The target is a zinc finger/thioredoxin putative domain-containing protein from Chloracidobacterium, or possibly one domain of it.

Its sequence is: MKVVCTQCRAKFDIQEKNLPDKPFQVNCPKCRFEMTVKPPPKATPTLRGAPKRMQANQDAIMQLVALLTGQTARNADGSTGPLASWQRRQTLLCLADPAQAQHVLEKLDHQAYAPTVCTEVSKAIELMRDSRVDMVLLDPQFDSANQGGITILRHINSLPPKYRRRTYLVLVSPQVKTLDTYMAFLNGVNLTINTSDIDTINQILERSIRDFNELYRGYNAAAGLSPF

The binder is a 90-residue helical miniprotein, which starts as: MISREEFLDYYENLSEVLSDEELEKAVERRFKEKIKDLPEELKKFFRKLLRYGLRLLDGHPKENPEFWEALFHYLYDLEELIEWYREKRR

A model of the two together, with the target as the first chain:
Amino acid sequence: MKVVCTQCRAKFDIQEKNLPDKPFQVNCPKCRFEMTVKPPPKATPTLRGAPKRMQANQDAIMQLVALLTGQTARNADGSTGPLASWQRRQTLLCLADPAQAQHVLEKLDHQAYAPTVCTEVSKAIELMRDSRVDMVLLDPQFDSANQGGITILRHINSLPPKYRRRTYLVLVSPQVKTLDTYMAFLNGVNLTINTSDIDTINQILERSIRDFNELYRGYNAAAGLSPF
Amino acid sequence: MISREEFLDYYENLSEVLSDEELEKAVERRFKEKIKDLPEELKKFFRKLLRYGLRLLDGHPKENPEFWEALFHYLYDLEELIEWYREKRR
Repeated sequence: MKVVCTQCRAKFDIQEKNLPDKPFQVNCPKCRFEMTVKPPPKATPTLRGAPKRMQANQDAIMQLVALLTGQTARNADGSTGPLASWQRRQTLLCLADPAQAQHVLEKLDHQAYAPTVCTEVSKAIELMRDSRVDMVLLDPQFDSANQGGITILRHINSLPPKYRRRTYLVLVSPQVKTLDTYMAFLNGVNLTINTSDIDTINQILERSIRDFNELYRGYNAAAGLSPF
Repeated sequence: MISREEFLDYYENLSEVLSDEELEKAVERRFKEKIKDLPEELKKFFRKLLRYGLRLLDGHPKENPEFWEALFHYLYDLEELIEWYREKRR
């Protein structure tokens, strides 16, 4: 499969043989920018109909076309803006209150983030498995009937560290202090945001991400990885 | 190579018998040994990450068992990043 680096626009090929069945990271051979690429769904032992396999291949092809051209796929999103949706931080909103989810959608900078609203934990996990997800905003009360909060938390924290560090987990709750690094550390999340601070969410996210990238600057350079 | 579970059990058991100062020194000694053959720029980076984790102890109750568990998970994740870097460089 052909990939275009979103940072330097270099074109390169990824061998499709033996691809993992999860979103995987690839490094640009020119600038060493690490990109998460969603593999095409494979025929798995789990029973899946041929229409879903064909649909997943079409989605993967459209993502590759957008990457290779360095532009938005015209028919996929209809935009010619500075960044296509797949070039932005793919962000799941796993929030319990629909009004809060709508508030976050209104405040979030859509030039930097591509939000998807989730209402069910099973769908959120499906998205994380089947596509690139860079960020998750999690309310502990998300899908509480199905233990959605703890299930998402455990799912992300069970990832190998090389994938875990590429998934920005943000705890959103009235019970946390915004930018509380100690509580973030205890809870296995990257960032805490009090719901009262959603109006300034973009400044909070960018500060947190900047500090995270500074912490990992030496490692990223040595490993040939881009900043988050 | 020991499993993540065996690694975490080892450090959690040490926290039951060692003082906090002794445990910090043991963690630092093990980590220094783990990185000793890396390039100097990476040694500086991994020491920075270890110090970042240990600084979260400052100003917070060290008798909190959830903190020690979180710290052991953090240290294990750092060791896995080291191993991933080594494999990538082969």

The site is mostly helical and draws on three stretches of the target: Asn157 to Arg165, Thr181 to Leu186, and Leu215 to Leu225. The binder faces it mainly with its third and fourth helices. Below, residues numbered up to 90 are the binder's unless marked otherwise, and higher numbers are the target's. Every structure and every effect on binding described here is computed, not measured. Each variant is compared with the parent sequence, the best design up to that point.

The first variant combines Y52K and L81I, and is a poorer predicted binder. In the parent sequence, Tyr52 lies against Leu215, while Leu81 meets Pro161, Arg165 and Tyr219 and shares a backbone hydrogen bond with the last. The variant cannot be placed reliably, so neither swap can be singled out.

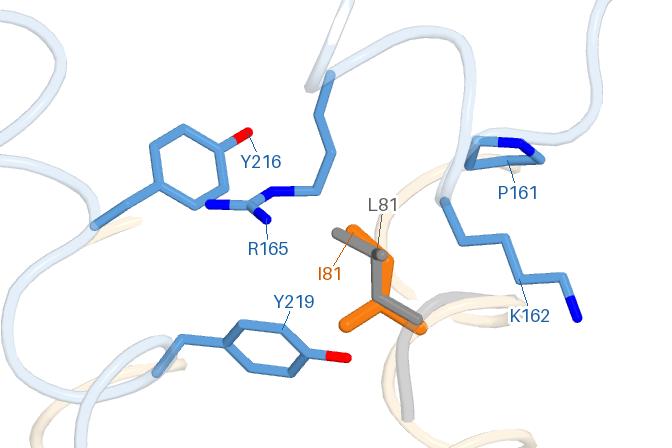
L81I, with the variant laid onto the earlier pose, shows the old side chain in gray, the new one in orange, and target residues including Pro161, Arg165 and Tyr219 in blue. Only one of the repeated predictions is pictured each time, with dashes for its possible hydrogen bonds; only those that persist from model to model count as bonds in the text.

K88L is predicted to strengthen binding greatly. Lys88, in the fourth helix, hydrogen-bonds to the backbone of Ala223, whereas leucine only grazes that residue. The pose shifts: Leu42 and Tyr85 reach Tyr219 and Leu56 reaches Tyr182, although Lys48 loses its hydrogen bond to the Glu214 backbone and Trp84 leaves Ala223. The gain may come from this reseating against the target's aromatic rings. The variant becomes the parent sequence.

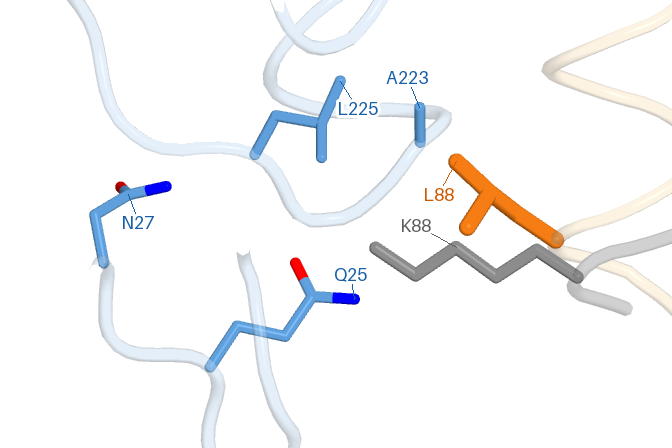
K88L is shown with the target's Gln25, Asn27, Ala223 and Leu225.

With L56I and Y85F, predicted binding is essentially unchanged, and the parent sequence stays. Ile56 keeps the contacts with Thr181, Tyr182 and Phe185, and Phe85 those with Tyr219, Ala222 and Ala223, suggesting that the tyrosine hydroxyl is dispensable. Nearby, Leu57 gains Phe185 as Phe67 loses it and Tyr182.

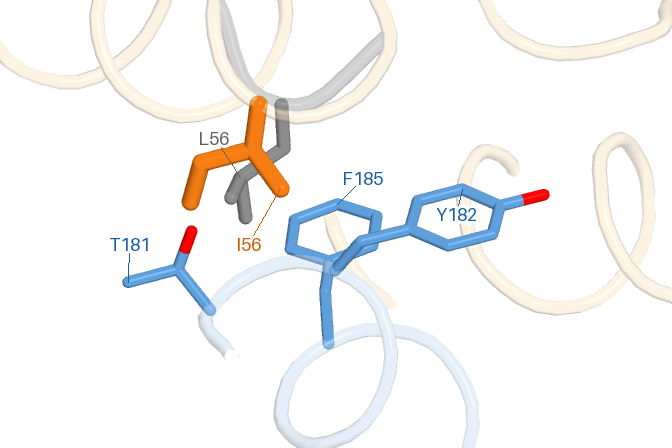
L56I is shown beside target Thr181, Tyr182 and Phe185, with the old binder laid onto the new pose.

Together, H60N, Y74R and W84E give a much poorer predicted binder. Asn60, in a loop, drops the histidine's contact with Tyr182, while Arg74 still rests on Phe185. Trp84 spans Pro161, Lys162, Arg165, Tyr219 and Leu225; glutamate keeps Lys162 and forms a salt bridge with Arg165, but gives up the rest. The new charge pair evidently does not offset the combined cost of the swaps.

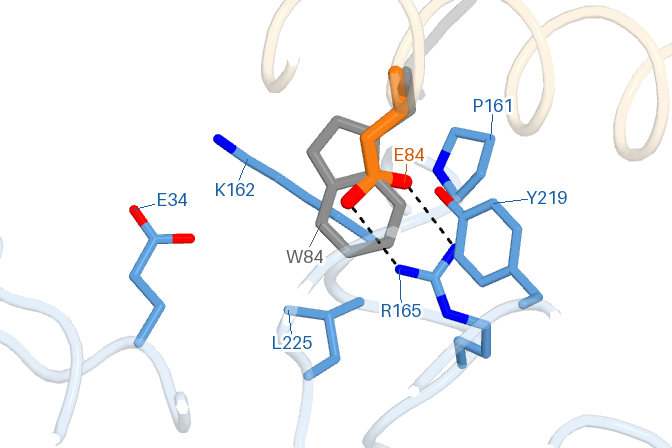
W84E is shown among target residues including Pro161, Lys162, Arg165, Tyr219 and Leu225.

For N64K with L81R, predicted binding is far weaker. The loop residue Asn64 only brushes Tyr182, but Leu81 sits against Pro161 and Tyr219. No dependable pose emerges. An arginine at 81 could be repelled by the neighbouring Arg165, though its effect is not isolated.

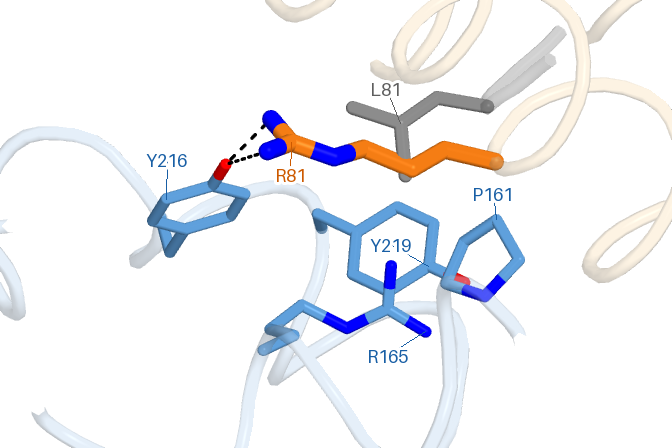
L81R is shown with target Pro161, Arg165, Tyr216 and Tyr219.

Pairing W84E with L88D leaves predicted binding about where it was, and neither swap is kept. Glu84 retains only Lys162 of the tryptophan's partners, Asp88 makes no lasting contact, and Leu56 loses Tyr182. The contacts do not explain why these losses are tolerated, but W84E is clearly not always costly.

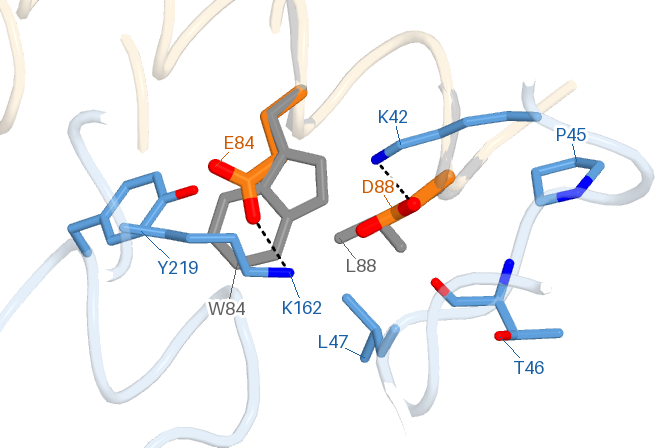
W84E and L88D are shown with the target's Lys162, Tyr219 and nearby residues, the old binder laid onto the new pose.

The swaps L42F, F45Y and L71Q are together predicted to weaken binding sharply. In the parent sequence, Leu42 covers Tyr219 and Ala222, Phe45 skims Tyr219, and Leu71 lies on Phe185. The variant's position on the target is uncertain. Crowding near Tyr219 and a polar amide facing Phe185 are both plausible causes.

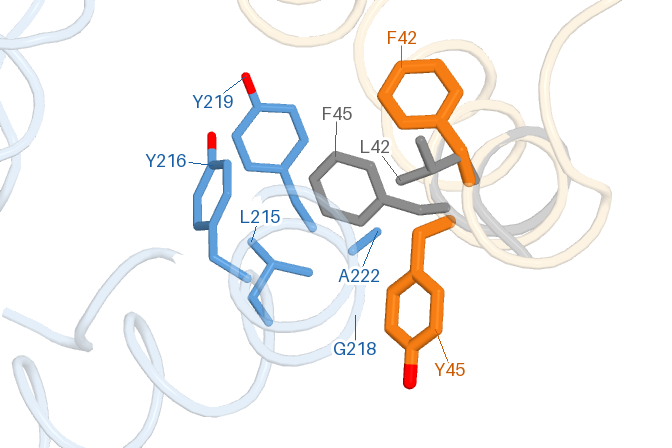
F45Y and L42F are shown near target Leu215, Tyr216, Tyr219 and Ala222, with the variant laid onto the earlier pose.

L81E alone makes a far poorer predicted binder. It removes the leucine that meets Pro161 and Tyr219, and the variant finds no reliable pose. In this parent sequence, a carboxylate apparently cannot stand in for that nonpolar contact.

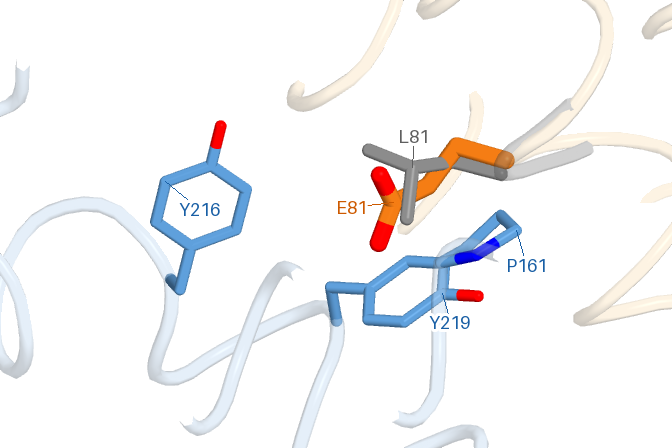
L81E is shown with target Pro161, Tyr216 and Tyr219, the variant laid onto the earlier pose.

Predicted binding is weaker with R4L and Y74H. Arg4, in the first helix, lightly contacts Asn157, and leucine there makes no persistent contact. His74 stays on Phe185 as the tyrosine does, but the pose moves and Tyr85 loses Ala223. These small changes do not reveal which swap is responsible.

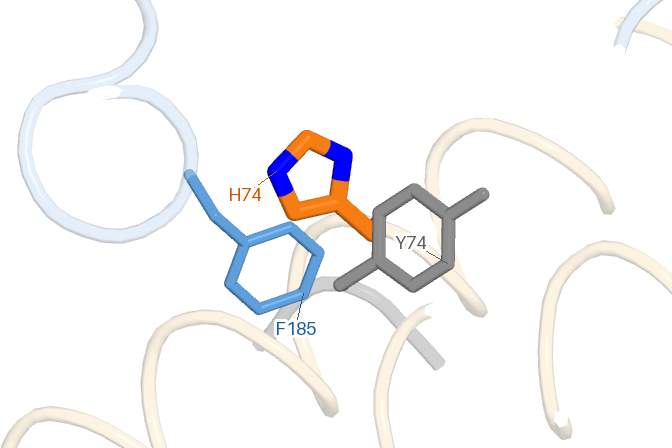
Y74H is shown beside target Phe185, with the old binder laid onto the new pose.

The variant carrying L56Y, G59Y and D77A is a better predicted binder. Tyr56 preserves the leucine's contacts with Thr181, Tyr182 and Phe185 and adds a hydrogen bond to the Thr181 backbone. Arg4 also gains one, to the Asn157 backbone. Positions 59 and 77 have no stable target contact before or after. A ring with a polar tip seems well suited to the aromatic patch beside Thr181, though the credit cannot go to it alone. All three swaps enter the parent sequence.

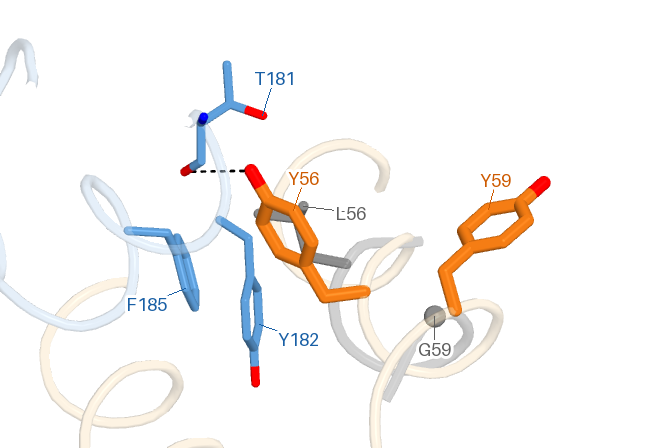
L56Y and G59Y are shown with target Thr181, Tyr182 and Phe185.

G53I with W68D is predicted to weaken binding severely. Gly53 lies at the edge of contact with Phe185, Trp68 has no regular target partner, and the variant cannot be positioned with confidence. Isoleucine may not fit the space that glycine leaves, or losing the tryptophan may disturb the binder's own fold.

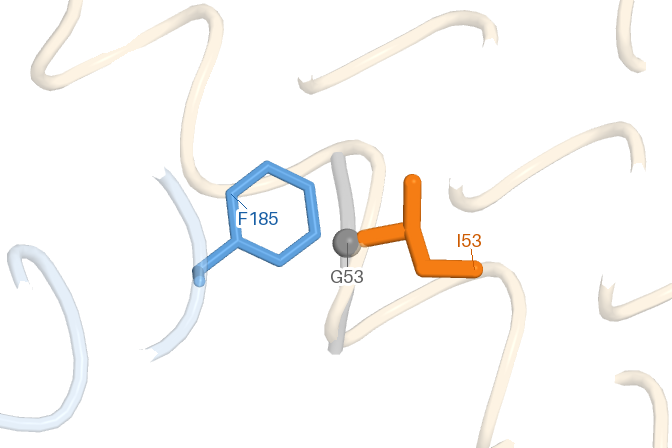
G53I is shown beside target Phe185, with the variant laid onto the earlier pose.

Combining L81G and R89H yields a poorer predicted binder. Gly81 makes only glancing contact with Arg165 and Tyr219, and His89 loses the arginine's faint contact with Ala222. As the pose shifts, Phe45 gains Gly218, Tyr52 gains Leu215, and Arg4 moves its hydrogen bond from Asn157 to Leu159, but Leu42 leaves Tyr219 and Trp84 leaves Pro161. Glycine offers Tyr219 no side chain and may also loosen the helix.

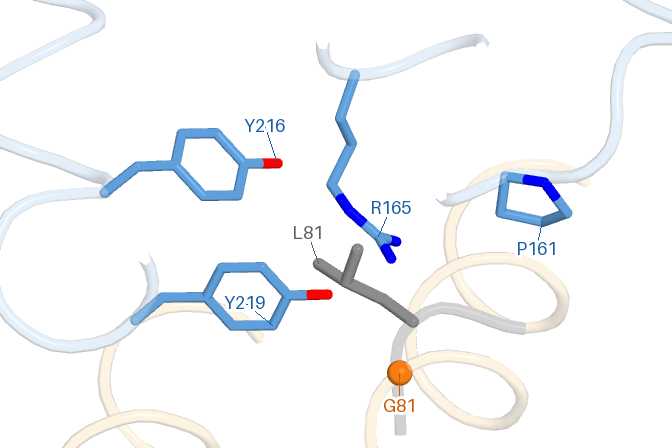
L81G is shown with target Pro161, Arg165, Tyr216 and Tyr219.

With W84D alone, predicted binding is much weaker. The short aspartate scarcely reaches Lys162 and Tyr219, and abandons Pro161, Arg165 and Leu225. The Arg4 hydrogen bond to Asn157 and the Leu88 contact with Leu225 also disappear. The tryptophan's broad coverage probably matters here, although the longer glutamate is tolerated alongside L88D in an earlier parent sequence.

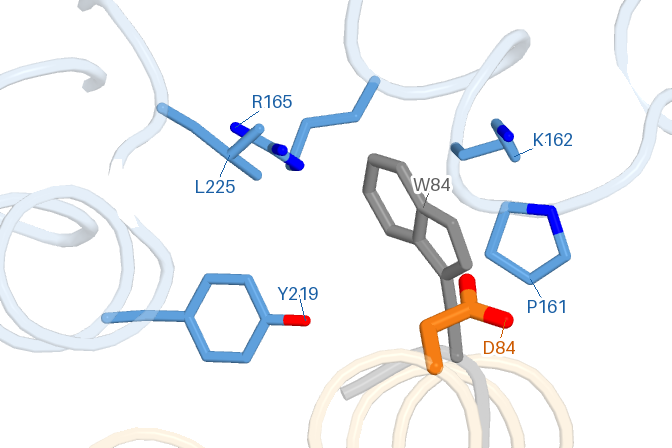
W84D is shown with target Pro161, Lys162, Arg165, Tyr219 and Leu225.

Y52R together with L81E is predicted to strengthen binding. Where Tyr52 merely skirts Thr181, Arg52 lays its long side chain against Leu215. Glu81 stays against Tyr219, hydrogen-bonds to it, and forms a salt bridge with Arg165. Leu88 trades Leu225 for Ala223, and Leu49 loses Tyr216. Since L81E alone is strongly unfavorable in an earlier parent sequence, its value seems to depend on Arg52, on the swaps adopted in between, or on both. The pair is carried forward.

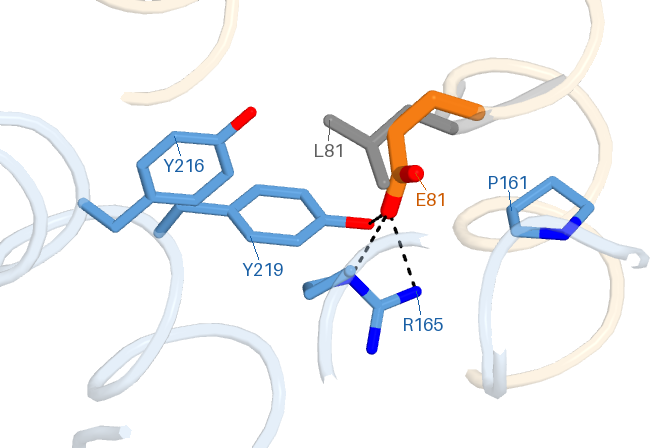
L81E is shown with target Pro161, Arg165, Tyr216 and Tyr219.

With L71M and Y74H, predicted binding is stronger. Both positions in the fourth helix contact Phe185 before and after, so the contacts leave the gain unexplained. Flexible methionine may fit the ring more closely. Y74H also appears in a poorer predicted binder, alongside R4L, so it cannot be called beneficial by itself. Both swaps are retained.

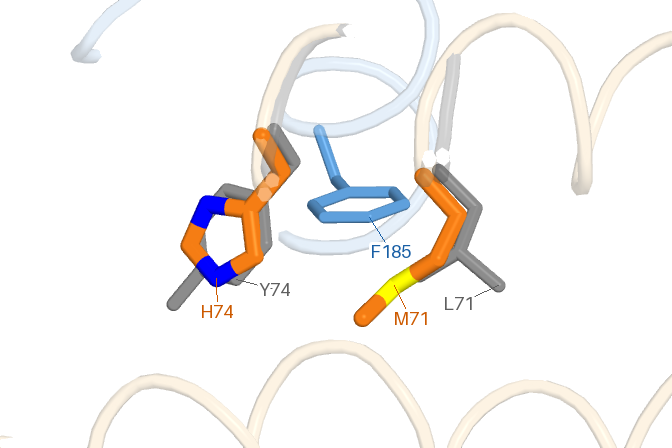
L71M and Y74H are shown beside target Phe185.

This last variant is the best overall, a far better predicted binder than the starting design, with a confidently modelled interface. It carries Y52R, L56Y, G59Y, L71M, Y74H, D77A, L81E and K88L.

Its sequence is: MISREEFLDYYENLSEVLSDEELEKAVERRFKEKIKDLPEELKKFFRKLLRRGLRYLDYHPKENPEFWEAMFHHLYALEEEIEWYRELRR

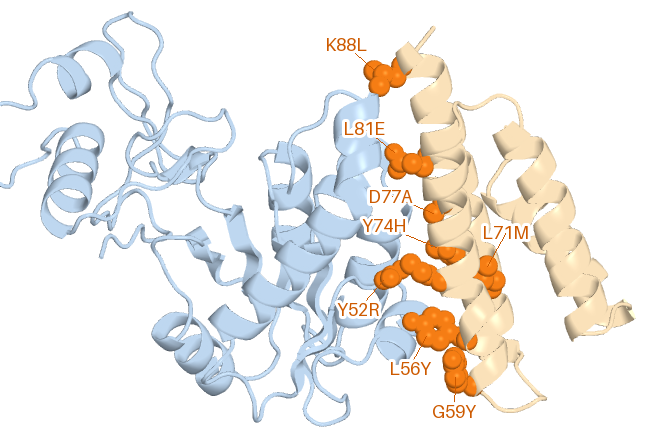
The final complex shows the target in pale blue, the binder in pale orange, and the side chains that differ from the start as orange spheres.

The predictions favor a binder that covers two aromatic patches on this target. Around Tyr182 and Phe185, they favor aromatic or nonpolar side chains such as Tyr56, Phe67 and Met71, with rings at 60 and 74 and a hydrogen bond from position 56 to Thr181. Around Tyr219, they favor Leu42, Phe45, Phe46 and an aromatic residue at 85, with Trp84 reaching from Pro161 to Leu225 and leucine rather than lysine at 88. Lys48, Leu49 and Arg52 cover Leu215, and Arg4 bonds to the Asn157 backbone. Position 81 suits leucine or, in the right surroundings, a glutamate paired with Arg165.

The clearest swap to avoid is aspartate at 84. Arginine, glycine or isoleucine at 81, added bulk at 42 or 53, and polar replacements at 68 or 71 are also suspect, although each is seen only alongside other swaps. Acidic side chains near Lys162 and Arg165 are not favored automatically, and their predicted value depends on the rest of the binder.